The surface this nanobody covers is a largely hydrophobic patch of helices, bordered by loops and several acidic side chains, on an anti-sigma factor antagonist from Gammaproteobacteria.

Target sequence: MGIETQRENDGQTLVMSIQGFFDFSLHKDFRQAYKGVEGVRRYVIDLSQTEYMDSSALGMLLLLRESASDQGAEVALRNCSREVRKILEIANFQRLFTIEE

Starting binder: QVQLVESGGGLVQPGGSLRLSCAASGFSFASNPNALLGWFRQAPGQGLEAVAAILASGIIIYYADSVKGRFTISRDNSKNTLYLQMNSLRAEDTAVYYCAAFNFTIGSGSTIDAYWGQGTLVTVSS

All structures here are computed, and all effects are estimated from their interfaces rather than measured. Numbering runs sequentially along each chain, not by an antibody scheme. Each step is compared with the parent, the best design so far.

Step 1 changes binder phenylalanine 104 to arginine and isoleucine 106 to lysine, both in CDR3. Phe104 lies against target Asp54, Ser55, Leu58 and Ile87, and Ile106 against Glu83, Val84 and Ile87. Their backbones hydrogen-bond to those of target Ser55 and Met53, respectively. In a word, the prediction is worse, and by far. No reliable bound arrangement emerges, possibly because two positive charges are hard to bury among hydrophobic side chains. The parent stays.

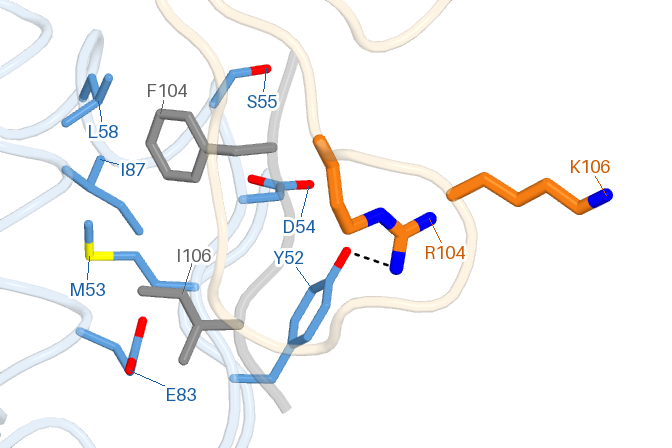
Phenylalanine 104 to arginine and isoleucine 106 to lysine, with old side chains gray, new ones orange and target residues, including Leu58 and Ile87, blue. Each close-up shows one of several predicted models, with close polar atoms joined by dashes; only those that persist from model to model count as bonds in the text.

Step 2 changes binder phenylalanine 104 to leucine and glycine 107 to tyrosine. The ring sits by target Leu58 and Ile87, while the glycine only grazes Glu51. Introduce the pair and what you get is a decline in predicted binding. Tyr107 reaches target Glu51 and Tyr52, but Leu104 loses touch with Asp54 and Leu58, a loss that may outweigh the gain. Neither is kept.

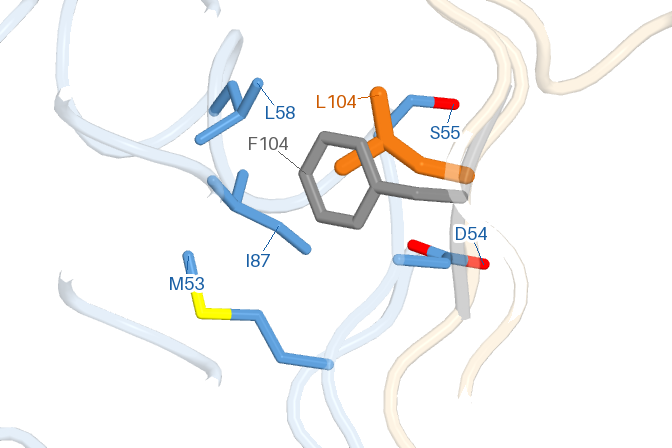
Phenylalanine 104 to leucine, beside target Asp54, Leu58 and Ile87.

Step 3 pairs binder phenylalanine 104 to leucine with asparagine 34 to glycine in CDR1. Both old residues make backbone hydrogen bonds to target Ser55. The expected effect on affinity is detrimental, so the parent stands. Gly34 loses its bond, while Leu104 retains the ring's partners. Either a looser CDR1 or a smaller side chain at 104 could be responsible.

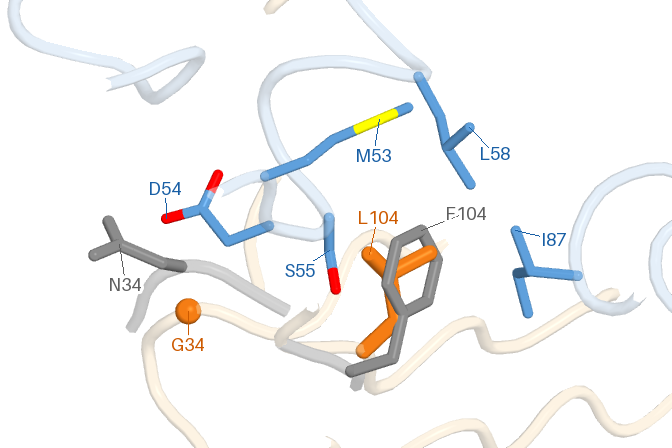
Phenylalanine 104 to leucine and asparagine 34 to glycine, with target Ser55, Leu58 and Ile87.

Step 4 changes only binder asparagine 34 to leucine, at that backbone contact with target Ser55. Summed up in a word, the prediction is neutral. The hydrogen bond survives, probably because it does not need the asparagine side chain. Asn34 stays.

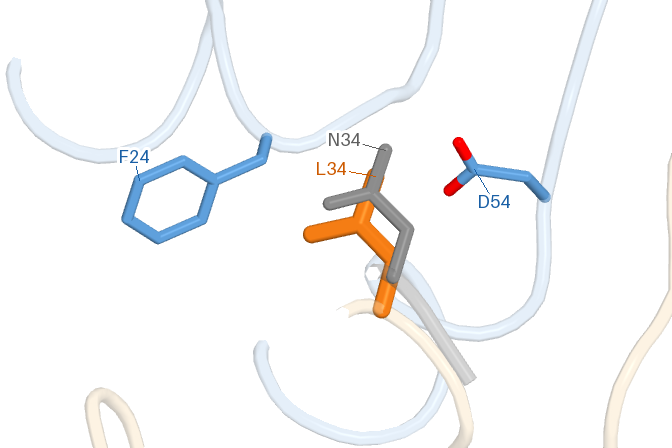
Asparagine 34 to leucine, with target Phe24 and Asp54.

Step 5 makes binder phenylalanine 104 to leucine alone, amid target Asp54, Ser55, Leu58 and Ile87. What you get is weaker predicted binding, and Phe104 is retained. Leucine keeps the backbone pairing with target Ser55 but no longer touches Asp54. Hydrophobicity alone seems insufficient: the broad, flat ring probably fills this site better.

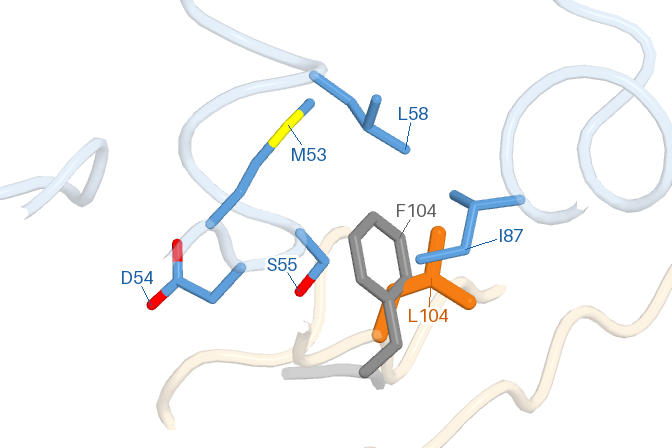
Phenylalanine 104 to leucine, among target Asp54, Ser55, Leu58 and Ile87.

Step 6 changes binder leucine 55 to tyrosine and tyrosine 62 to tryptophan, in CDR2. The leucine touches target Ser56, and the tyrosine rests on target Leu62 and Glu66, hydrogen-bonding to the latter. Modelled effect on affinity: severely detrimental. The binder cannot be placed with confidence, and both substitutions are dropped. Either larger side chain might crowd the helix.

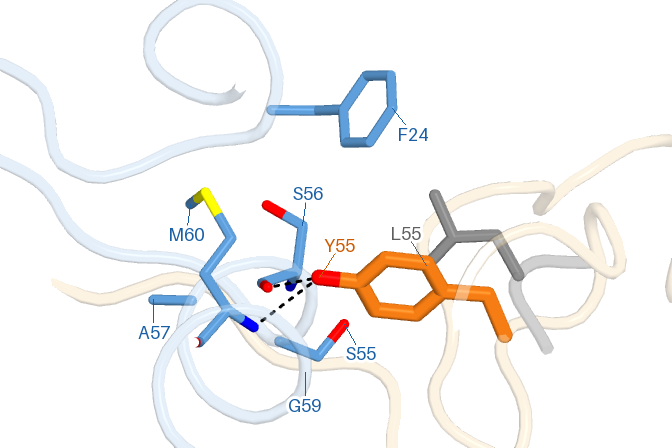
Leucine 55 to tyrosine, near target Phe24, Ser56 and Met60.

Step 7 changes binder leucine 36 to phenylalanine and phenylalanine 102 to methionine. Leu36, in CDR1, touches target Ser55, Leu58 and Gly59, while Phe102, in CDR3, touches Ala91 and Phe93. The word for this prediction is neutral, and the parent stays. Phe36 trades target Gly59 for Leu62, and Met102 trades Phe93 for Leu58. Hydrophobic contact appears redistributed rather than increased.

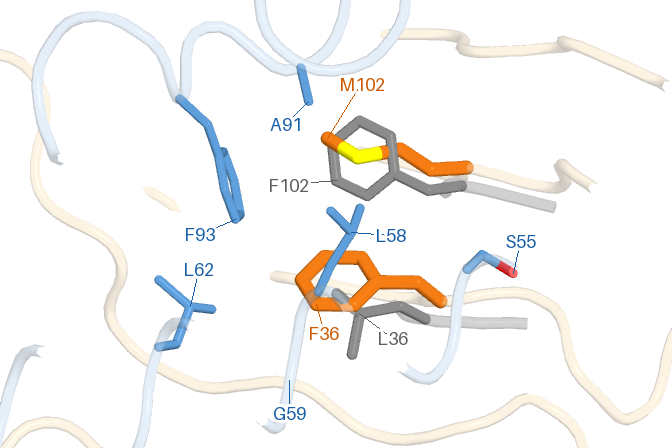
Leucine 36 to phenylalanine and phenylalanine 102 to methionine, with target Leu58, Leu62 and Phe93.

Step 8 changes binder leucine 36 to serine and phenylalanine 104 to tyrosine. Both old side chains lean on target Ser55 and Leu58. Introduce these and predicted binding falls steeply, leaving no dependable model of the complex. Serine may remove needed packing, or tyrosine may bury an unpaired hydroxyl. Neither goes forward.

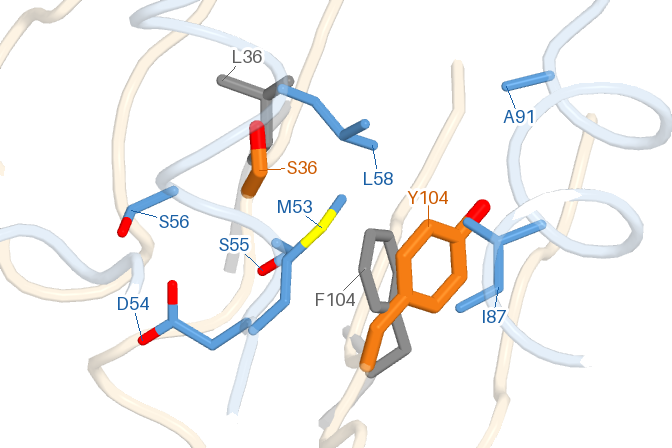
Leucine 36 to serine and phenylalanine 104 to tyrosine, with target Ser55, Leu58 and Ile87.

Step 9 combines binder leucine 36 to phenylalanine with serine 110 to isoleucine. Leu36 meets target Ser55, Leu58 and Gly59, while Ser110, in CDR3, just brushes Glu83. The predicted effect on affinity is beneficial, and this becomes the parent. Phe36 again reaches target Leu62, and Ile110 settles against Glu83. Added packing at either site could explain the gain.

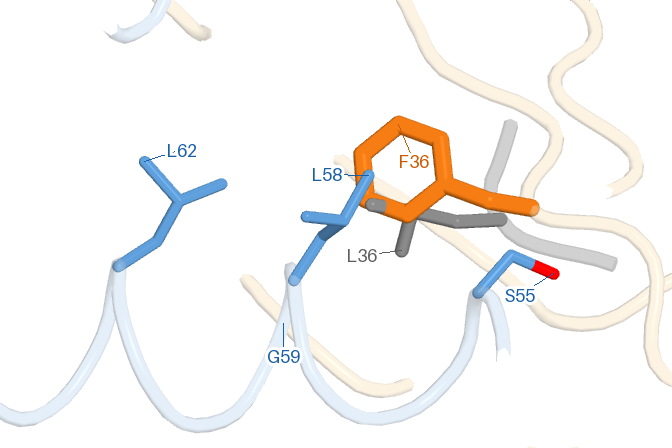
Leucine 36 to phenylalanine, with target Ser55, Leu58, Gly59 and Leu62.

Step 10 returns binder phenylalanine 36 to leucine and changes tyrosine 62 to valine. Phe36 touches target Ser55, Leu58 and Leu62, while the tyrosine touches target Leu62 and Leu63 and hydrogen-bonds to Glu66. In a word, the prediction is better, and both carry forward. Valine keeps the two leucine contacts without the hydrogen bond, and Leu36 meets target Leu58 and Phe93. Binder Asn34 and Leu48 gain backbone hydrogen bonds to target Ser56 and Asn92, respectively, though some packing elsewhere is lost. Smaller side chains may let the binder seat differently.

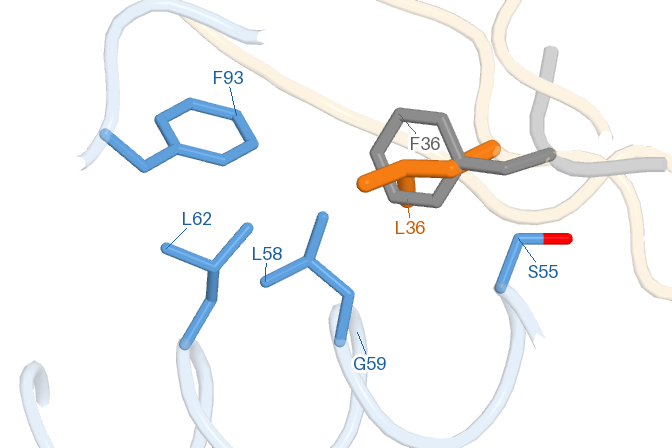
Phenylalanine 36 to leucine, with target Leu58, Leu62 and Phe93.

Step 11 changes binder isoleucine 110 to threonine, where it rests on target Glu83. What you get is no real shift in predicted binding, so Ile110 stays. Threonine scarcely reaches the glutamate, suggesting that this contact contributes little in the current parent.

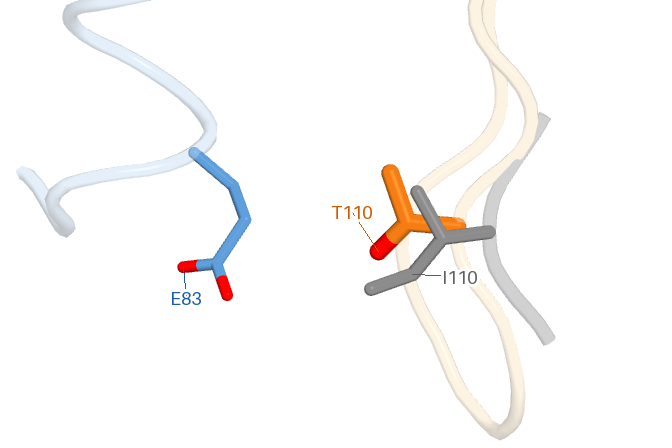
Isoleucine 110 to threonine, beside target Glu83.

Step 12 changes binder isoleucine 59 to tyrosine, at a CDR2 contact with target Phe24. Computed effect on affinity: beneficial, making this the new parent. Tyr59 has the same partner, so the gain plausibly comes from one aromatic ring packing more favorably against another.

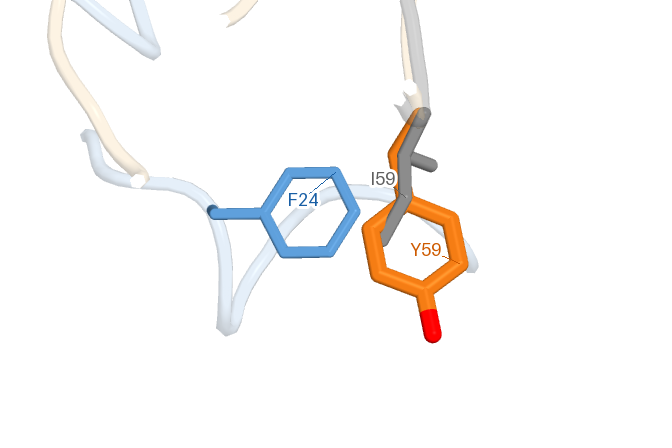
Isoleucine 59 to tyrosine, beside target Phe24.

Step 13 changes binder phenylalanine 104 to threonine and isoleucine 106 to tryptophan. Phe104 now touches target Ser55, Leu58, Ile87 and Ile90, and Ile106 touches Glu83, Val84 and Ile87. Put briefly, the prediction is far worse, and the parent stands. Both backbone pairings persist, but Thr104 packs only against target Ile87, while Trp106 leaves that residue and spreads onto Thr50, Glu51 and Tyr52. Extra contact at the rim probably cannot replace central packing.

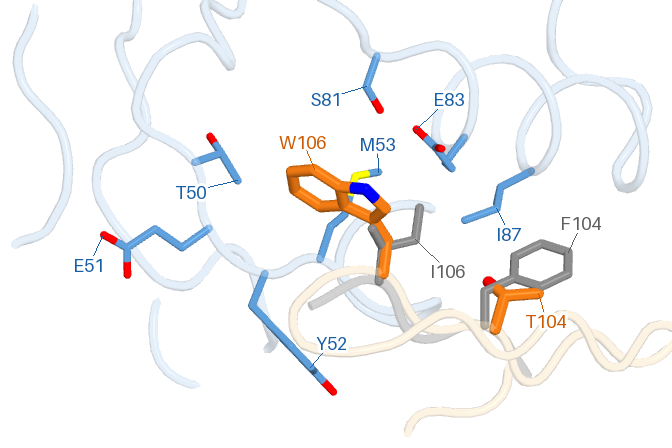
Phenylalanine 104 to threonine and isoleucine 106 to tryptophan, with target Tyr52, Glu83 and Ile87.

Step 14 changes binder valine 62 to tyrosine and phenylalanine 104 to glutamate. The valine lies on target Leu62 and Leu63, and the ring among Leu58, Ile87 and Ile90. Introduce both and what you get is a large decline in predicted binding, so neither is kept. The binder shifts, with Tyr62 against target Leu62 and Glu66, and Glu104 near target Asp54. Charge repulsion and lost packing are likely contributors, though the tyrosine may share the blame.

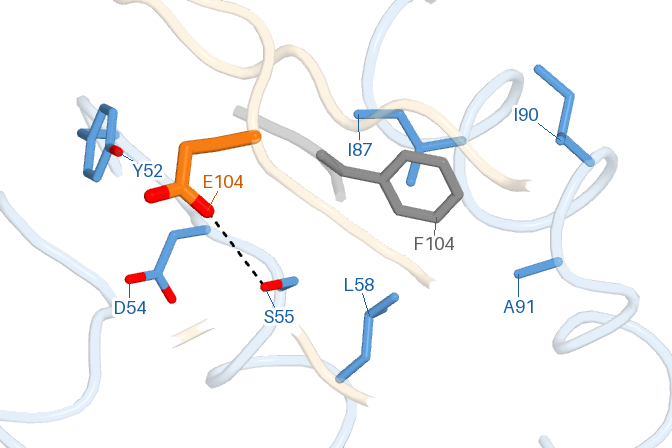
Phenylalanine 104 to glutamate, with target Asp54, Leu58, Ile87 and Ile90.

Step 15 pairs binder phenylalanine 104 to glutamate, in that same hydrophobic site, with asparagine 34 to glycine, whose old residue hydrogen-bonds to target Ser55 and Ser56. The expected effect on affinity is strongly detrimental, and the parent remains. The binder shifts again, Gly34 holds only the bond to target Ser55, and Glu104 sits near Asp54. This also suggests that an acid suits the site poorly, although glutamate is not tested alone.

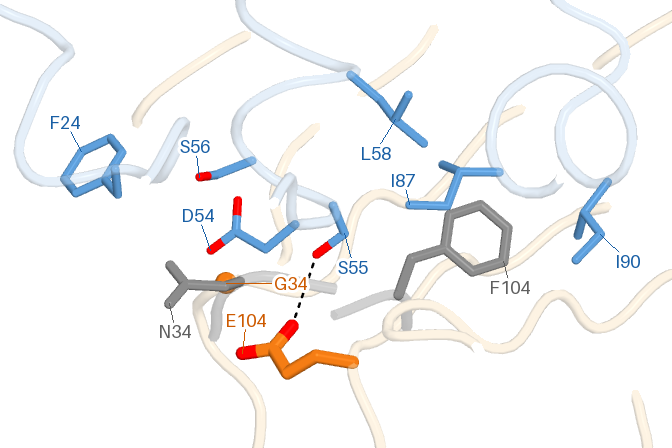
Phenylalanine 104 to glutamate and asparagine 34 to glycine, with target Asp54, Ser55 and Ser56.

Step 16 changes binder threonine 105 to isoleucine, where CDR3 touches target Tyr52. In one word, the prediction is neutral, and Thr105 stays. Isoleucine makes the same contact, so the threonine hydroxyl seems dispensable.

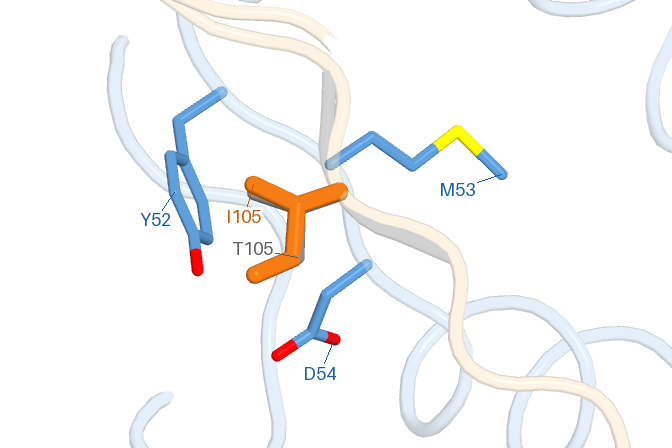
Threonine 105 to isoleucine, beside target Tyr52, Met53 and Asp54.

Step 17 changes binder threonine 105 to glutamine and isoleucine 110 to histidine, at contacts with target Tyr52 and Glu83, respectively. Introduce them and predicted binding hardly moves, leaving the parent in place. Gln105 still lies against the tyrosine, while His110 only skims the glutamate. Both positions appear tolerant of polar side chains.

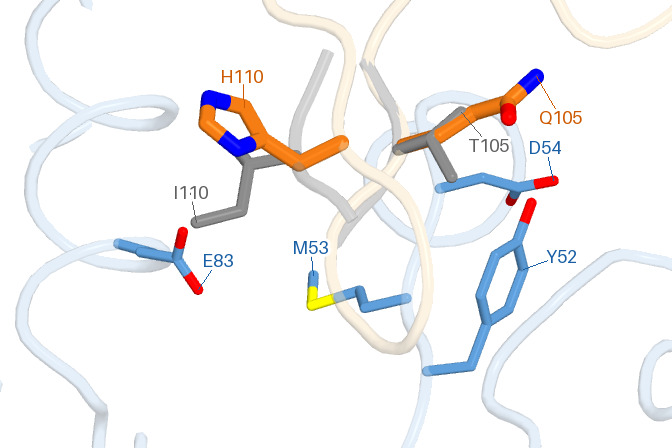
Threonine 105 to glutamine and isoleucine 110 to histidine, with target Tyr52 and Glu83.

Step 18 makes binder valine 62 to tyrosine alone, over target Leu62 and Leu63. Predicted effect on affinity: heavily detrimental, so valine stays. Tyrosine retains only target Leu62. Binder Ile60 also loses target Phe24, and target Glu66 loses a backbone hydrogen bond with binder Tyr63 and a salt bridge with binder Lys68. The bulky ring may keep its neighbors from closing on the target, which suggests that valine helps in step 10.

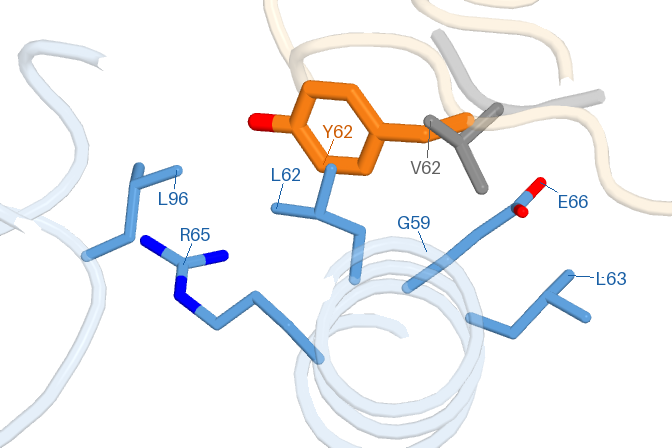
Valine 62 to tyrosine, with target Leu62, Leu63 and Glu66.

The best design overall comes from step 12. It carries isoleucine 59 to tyrosine, tyrosine 62 to valine and serine 110 to isoleucine, and is predicted to bind far better than the start, with a confidently modelled interface.

Final binder: QVQLVESGGGLVQPGGSLRLSCAASGFSFASNPNALLGWFRQAPGQGLEAVAAILASGYIIVYADSVKGRFTISRDNSKNTLYLQMNSLRAEDTAVYYCAAFNFTIGSGITIDAYWGQGTLVTVSS

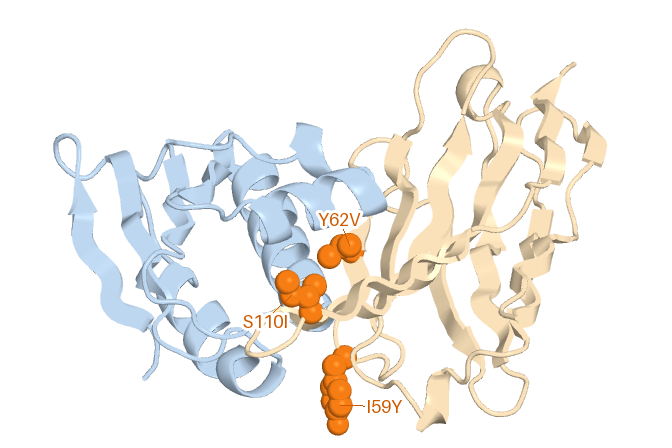
The final complex, with the target pale blue, the binder pale orange and side chains that differ from the start as orange spheres.

Against this target, the predictions favor phenylalanine at binder position 104, filling the space by target Leu58, Ile87 and Ile90, with CDR3 backbone bonds to target Met53 and Ser55. In CDR2 they favor aromatic tyrosine at 59 against target Phe24, and compact valine at 62 against target Leu62 and Leu63. Hydrophobic residues at binder 36 and 106 also look suitable, though that evidence comes only from paired substitutions. Binder 105 and 110 accept varied side chains, and 34 accepts leucine with its backbone bond intact. The predictions argue against shrinking the side chain at binder 104, making it polar or charged, or placing a bulky ring at binder 62.